# Side-chain replacements in a minibinder against the PilT lytic transglycosylase

The target is the PilT lytic transglycosylase (SLT domain) protein from Enterobacterales.

Target sequence: MQKGRVLLFLHLRSANMNIIPFWLAMSMTTAAQAFCFNEAGAIYQIDPKLLKAIAQQESSLSAREVNINRDKQGRVLSTDYGLMQINSIHIPKLQKMGVIRNQQDLLNQPCLNVKIGAWILAQHLRECGVNWACLGSYNAGFHPRNEKKRLRYAQQIYARYWPIVSGDRRTP

Starting binder: MDPELERIAEGFLKPFEDQYEQIKANDPELAEEMMKEFEELESQKELSQEEFVLKFLNLLLKYGEKAGFAHRAMRRNQ

Predicted starting complex, target first:
């Protein structure tokens, strides 16, 4: 016997979420920052609104955001740079390709940061498939034990993505 | 349900309601199709908790695309 637990859960929650006019008014004001999401999306065939949602999650749209990743002993494992939180593991390859000179370019060139982030995401999607479960690998990689982390990241990105796309309300 | 997976599922509640109401306002037949697929998903008792959450997300994405709000994330032969 299937308990309608999830369906009942959805009905109960939807009855408590009748604040739509307020949320619509808050979601309509995000047009001001042009970090090349449209250009990066066109190059890598990724929705620019998805790239913006990722940048919101990763850096709160802060071009100079820096986060240090440490092991349990406090030793530096890697550093994340800028709008798309580009991991330092990519720096040697990006330097060899002539895309950056050093990590400062990831902070001082927000448009470049977004293009690099889109390039990294495109590589993840090619490896894993074009789906939102694979989107979580941007944050949590591909290790099987990280499935919940990938799902949580996908949920966090979707929660930022939906207000952006629904604010447009145009058909493709 | 695993408490973390429950929190993840709860994080989809507002997006689901907003999406359903917006689709229903513009295309009631599509909204009915959407709700029917979600009811079918709920009836699949053998799904793991992780698999259920992923399928839930995939249905949200499917109907966001069918309603014209979303774009494909990437093409494979770039």
């Amino acid at each position: 016997m299937q308990k309608g637990r999830v369906l009942l859960f959805l009905h109960l929650r939807s009855a408590n979420m009748n604040i739509i006019p307020f949320w619509l008014a808050m979601s309509m004001t995000t047009a001001a920052q042009a970090f090349c999401f449209n250009e990066a999306g066109a190059i890598y065939q990724i929705d620019p609104k998805l790239l913006k949602a990722i940048a919101q999650q990763e850096s709160s749209l802060s071009a100079r955001e820096v986060n240090i990743n440490r092991d349990k002993q406090g030793r530096v494992l890697s550093t994340d740079y800028g709008l798309m939180q580009i991991n330092s593991i990519h720096i040697p390859k990006l330097q060899k390709m002539g895309v950056i000179r050093n990590q400062q370019d990831l902070l001082n060139q927000p448009c470049l940061n977004v293009k690099i982030g889109a390039w990294i995401l495109a590589q993840h999607l090619r490896e894993c498939g074009v789906n939102w479960a694979c989107l979580g690998s941007y944050n949590a990689g591909f290790h099987p034990r990280n499935e919940k982390k990938r799902l949580r990241y996908a949920q966090q990105i979707y929660a930022r993505y939906w207000p952006i796309v629904s604010g447009d309300r145009r058909t493709p | 349900m695993d408490p973390e997976l429950e929190r993840i599922a709860e994080g989809f509640l507002k997006p689901f309601e907003d999406q359903y109401e917006q689709i229903k306002a513009n295309d009631p037949e599509l909204a009915e199709e959407m709700m029917k697929e979600f009811e079918e998903l709920e009836s699949q008792k053998e799904l793991s908790q992780e698999e259920f959450v992923l399928k839930f997300l995939n249905l949200l994405l499917k109907y966001g695309e069918k309603a014209g709000f979303a774009h494909r994330a990437m093409r494979r032969n770039q």

All structures and binding outcomes here are computed predictions, and none has been measured in an experiment.

## Design 1: L13Y and F56Y

The starting binder is the first baseline. Neither its Leu13 in helix 1 nor its Phe56 in helix 3 touches the target consistently. What happens when both become tyrosine?

Result: Predicted binding is much weaker, and the binder cannot be placed reliably. The added hydroxyls may disturb its own packing, though the contacts offer no explanation.

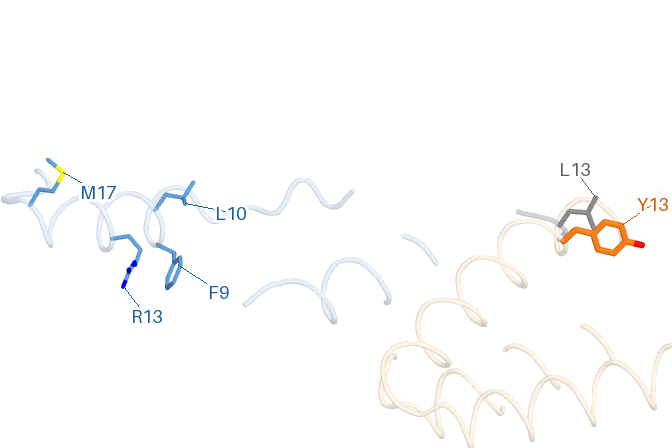
L13Y, with the old side chain in gray, the new one in orange, and target Phe9, Leu10, Arg13 and Met17 in blue. Only one of the repeated predictions is pictured each time, with dashes for its possible hydrogen bonds; the text counts only contacts that most of the models share.

## Design 2: L5V and F69L

Binder Leu5 in helix 1 rests against target Lys148, while the binder's loop residue Phe69 meets target Trp162, Ser166 and Arg169. How do smaller hydrophobic side chains fare?

Result: This design ranks worse. Its position on the target is uncertain, and the effects of the two replacements cannot be separated.

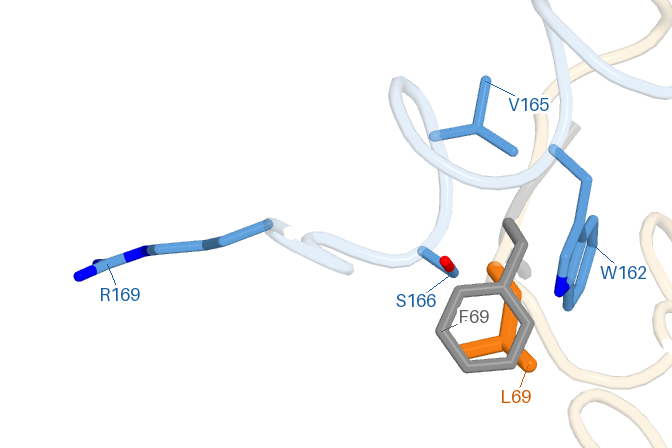
F69L beside target Trp162, Val165, Ser166 and Arg169.

## Design 3: G68W

Gly68, in the binder's C-terminal loop, has no lasting contact with the target. What does a tryptophan do here?

Result: The replacement is expected to hurt a great deal, and no dependable arrangement emerges. The loop may need glycine's flexibility or small size.

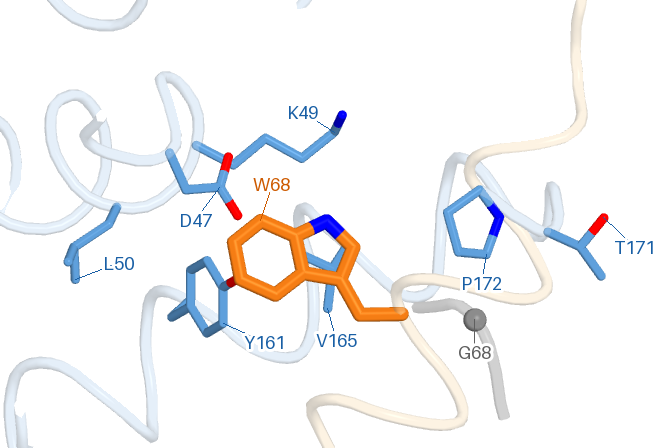
G68W laid onto the baseline's pose, near target Asp47, Lys49, Leu50, Tyr161 and Val165.

## Design 4: A73F

Ala73, in the same binder loop, only grazes target Gln45, Ile46, Asp47 and Leu50. How does phenylalanine compare?

Result: The design is predicted to bind more weakly. The ring may be too bulky, but the modelled complex is too uncertain to show this.

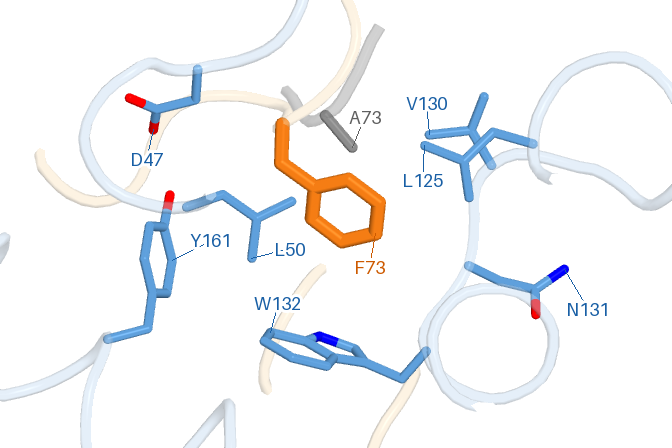
A73F among target Asp47, Leu50, Leu125 and Trp132.

## Design 5: L61M and F69M

Binder Leu61 in helix 3 lies against target Trp132 and Tyr158, and binder Phe69 against target Trp162, Ser166 and Arg169. What if flexible methionine replaces both?

Result: Predicted binding is weaker. Without a trustworthy placement, the contacts cannot say which replacement is responsible.

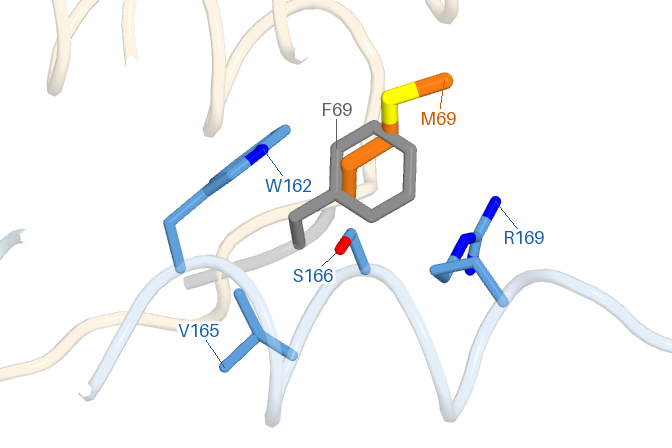
F69M with target Trp162, Val165, Ser166 and Arg169.

## Design 6: E42I

Glu42 in the binder's helix 2 touches target Val6. Does hydrophobic isoleucine suit this spot?

Result: It ranks worse, with no settled binding geometry. Isoleucine favors helices less than glutamate does, which might matter, but the contacts give no reason.

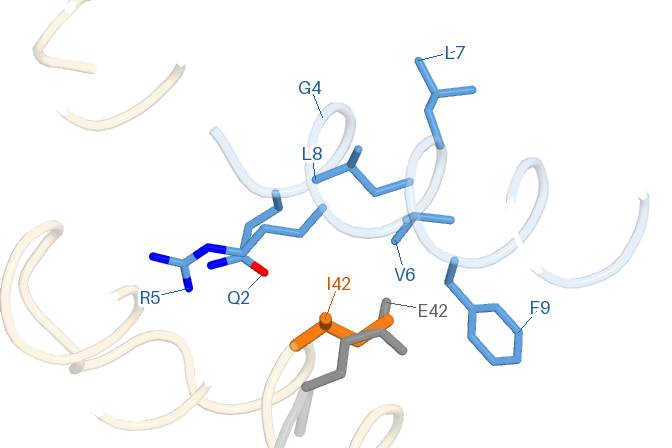
E42I near target Gln2, Arg5, Val6 and Leu7.

## Design 7: Q19L and A73F

Binder Gln19 in helix 1 hydrogen-bonds to target Tyr158 and leans on target Trp162. The binder's Ala73 lightly brushes the target around Asp47 and Leu50. What follows when both become more hydrophobic?

Result: The pair is expected to hurt, and the complex is again uncertain. Leucine cannot make glutamine's side-chain hydrogen bond, but A73F ranks worse alone, so the effect of Q19L is unknown.

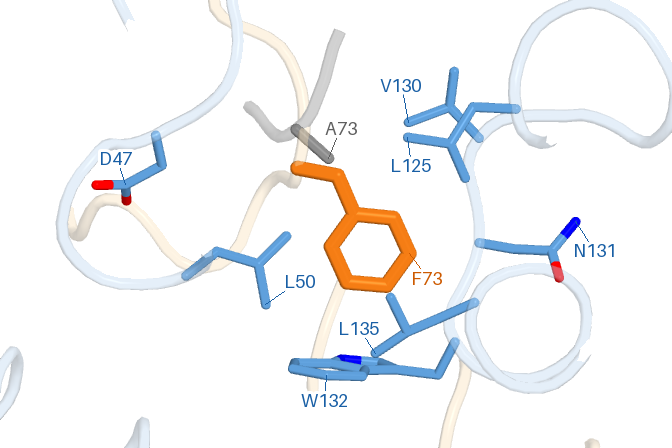
A73F with target Asp47, Leu50, Leu125, Trp132 and Leu135.

## Design 8: R7E and L61V

Binder Arg7 in helix 1 sits near target Arg152, which is also positive. Binder Leu61 contacts target Trp132 and Tyr158. What comes of reversing the charge at one position and shortening the other?

Result: Predicted binding is much stronger, and both replacements enter the baseline. Binder Glu7 forms a salt bridge with target Arg152, while binder Val61 keeps the same aromatic partners. The binder shifts: its Glu4 pairs with target Lys148, its Gln22 reaches target Trp162, and its Leu60 gains a backbone hydrogen bond to target Tyr158, which binder Phe12 leaves. Turning repulsion into attraction is a likely reason, although neither replacement is tested alone.

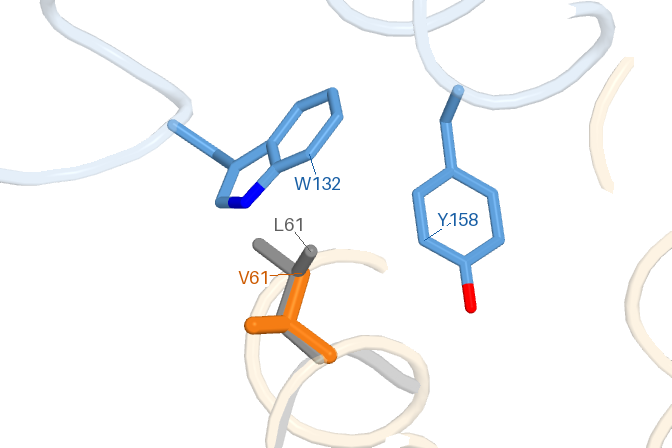
L61V beside target Trp132 and Tyr158.

## Design 9: F69I

In this baseline, the binder's loop residue Phe69 rests on target Trp162 and Ser166. How does a branched aliphatic side chain compare with the ring?

Result: The design ranks better and becomes the baseline. Binder Ile69 keeps both partners, binder Phe12 returns to target Tyr158, and binder Gln22 leaves target Trp162. Isoleucine's shape may fit better. Leucine and methionine appear here in designs that rank worse, but those carry other replacements on a different baseline.

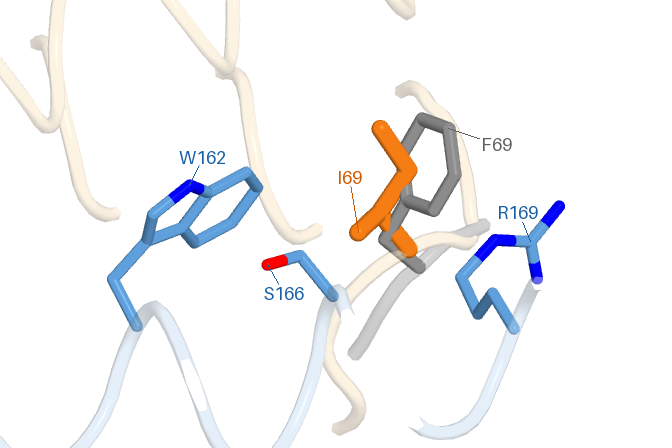
F69I, with the old binder laid onto the new pose, near target Trp162, Ser166 and Arg169.

## Design 10: M74Y

Met74 in the binder's loop nestles among target Leu50, Leu125, Asn131 and Trp132. What does tyrosine do in its place?

Result: This design is predicted to bind far more weakly. Binder Tyr74 touches target Leu125 and Val130 but loses methionine's other partners. A rigid, polar-tipped ring probably fits this largely hydrophobic patch less well than a flexible chain.

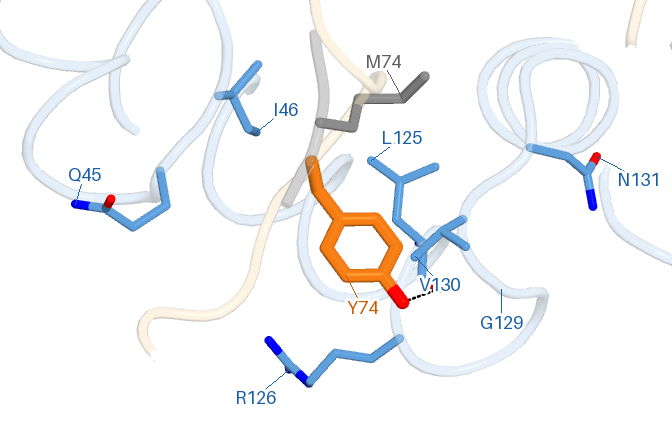
M74Y near target Ile46, Leu125, Val130 and Asn131.

## Design 11: D2E and G68D

Asp2, in the binder's N-terminal loop, makes a salt bridge with target Lys148, while binder Gly68 has no regular partner. What happens with a longer acid at one and a new acid at the other?

Result: The design ranks far worse. Binder Glu2 keeps the salt bridge, binder Asp68 makes a backbone hydrogen bond to target Arg169, and binder Glu42 meets target Val6. These contacts do not explain the drop. As with G68W, losing glycine may strain the loop, though D2E could contribute.

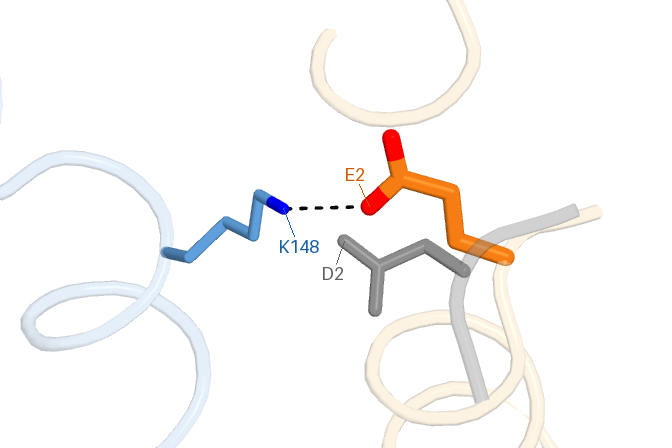
D2E beside target Lys148.

## Design 12: I69E

Binder Ile69 lies against target Trp162 and Ser166. How does a negative charge fare at this loop position?

Result: Predicted binding is much weaker. The binder shifts, and its Glu69 forms a salt bridge with target Arg169, still touching target Trp162 but leaving Ser166. The new pairing probably cannot repay the cost of putting a charge where a hydrophobic side chain sits.

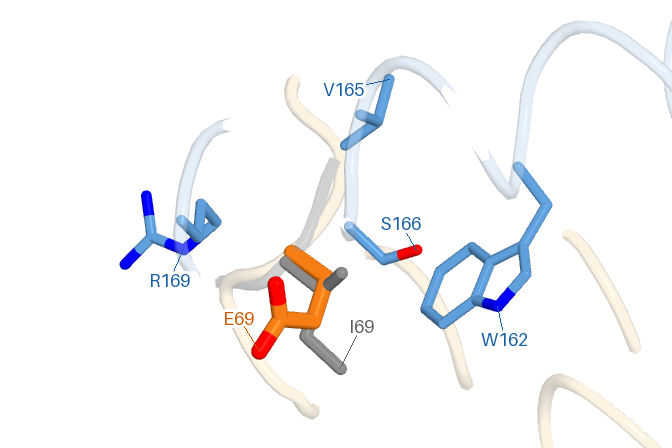
I69E with target Trp162, Val165, Ser166 and Arg169.

## Design 13: P15I

Pro15, within the binder's helix 1, touches target Tyr158. What changes with isoleucine?

Result: The design is predicted to bind more tightly, and P15I joins the baseline. Binder Ile15 spans target Tyr158, Ala159 and Trp162. Binder Asp18 gains a hydrogen bond to target Trp162 and a salt bridge with target Arg170, and binder Ala73 reaches target Trp132. Binder Gly11, Phe12 and Leu54 lose their contacts with target Gln155, Tyr158 and Ala133, respectively. Broader hydrophobic contact and a helix freed of proline plausibly outweigh those losses.

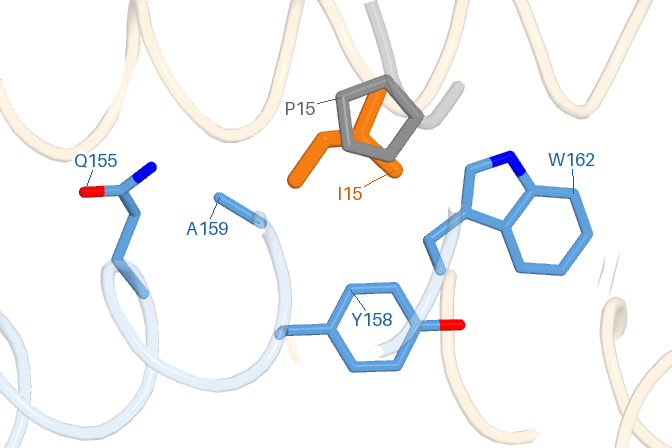
P15I with target Gln155, Tyr158, Ala159 and Trp162.

## Design 14: D18K

Binder Asp18 in helix 1 now hydrogen-bonds to target Trp162 and pairs with target Arg170. What does reversing its charge do?

Result: Predicted binding is about the same, so the baseline keeps Asp18. Binder Lys18 only skims target Trp162, and binder Glu50 leaves target Leu151. However, binder Gln22 now touches and hydrogen-bonds to that tryptophan, which may compensate.

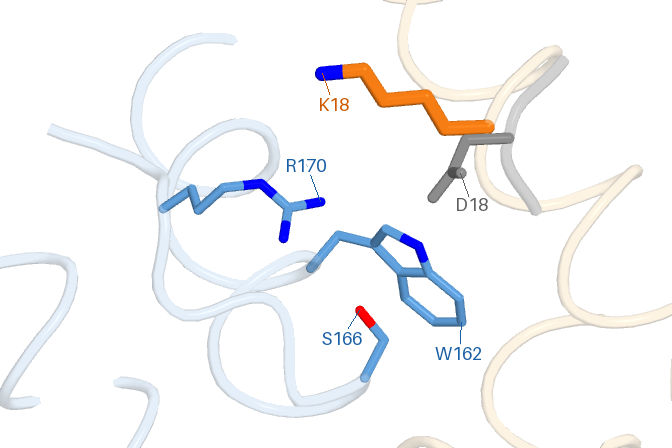
D18K near target Trp162, Ser166 and Arg170.

## Design 15: E7K and M74A

Binder Glu7 pairs with target Arg152, and binder Met74 sits among target Leu50, Leu125, Asn131 and Trp132. What if the first turns positive and the second shrinks?

Result: Together they are expected to hurt greatly. Binder Lys7 has no stable partner, and binder Ala74 reaches only target Ile46. Binder Ala73 also leaves target Leu50, while binder Leu57 gains target Ala133. The lost salt bridge and lost packing may both contribute.

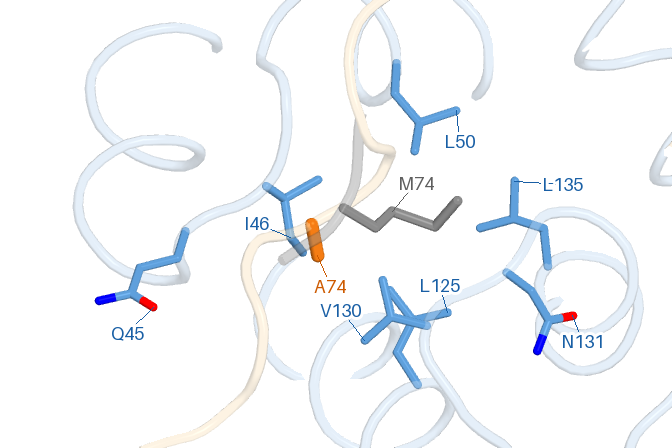
M74A among target Ile46, Leu50, Leu125 and Asn131.

## The final design and what the target wants

Design 13 is the best overall. It carries R7E, P15I, L61V and F69I, ranks far better than the start, and has a confidently predicted interface.

Final sequence: MDPELEEIAEGFLKIFEDQYEQIKANDPELAEEMMKEFEELESQKELSQEEFVLKFLNLLVKYGEKAGIAHRAMRRNQ

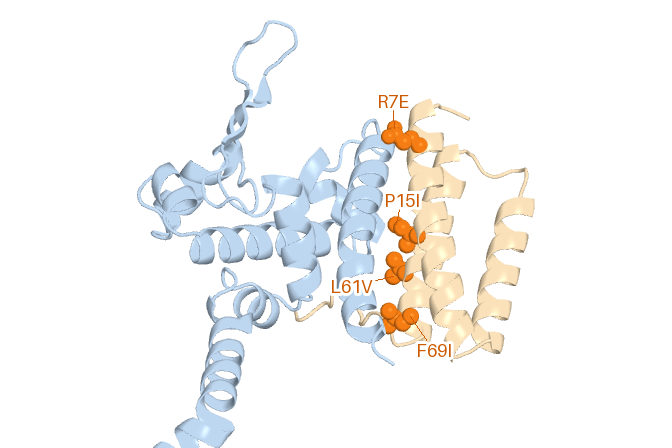
The whole final complex, with the target in pale blue, the binder in pale orange and side chains that differ from the start as orange spheres.

The predictions favor acidic side chains at binder positions 2, 4 and 7, facing target Lys148 and Arg152. Both designs that put a positive residue in place of Glu7, the start and Design 15, rank far worse, though each has other differences too. The charge at binder position 18 seems to matter little.

Hydrophobic side chains carry much of the remaining modelled interface. Binder Ile8, Val53 and Leu54 cover target Leu151, while binder Ile15, Leu57, Leu60 and Val61 meet the aromatic surface of target Trp132, Tyr158 and Trp162. At binder position 15, isoleucine is favored over proline.

In the binder's C-terminal loop, the predictions favor glycine at 68, isoleucine at 69 against target Trp162, a small residue at 73, and flexible methionine at 74 between target Leu50 and Leu125. They argue against a negative charge at binder position 69, even one that forms a salt bridge, and against bulky rings at 68, 73 and 74.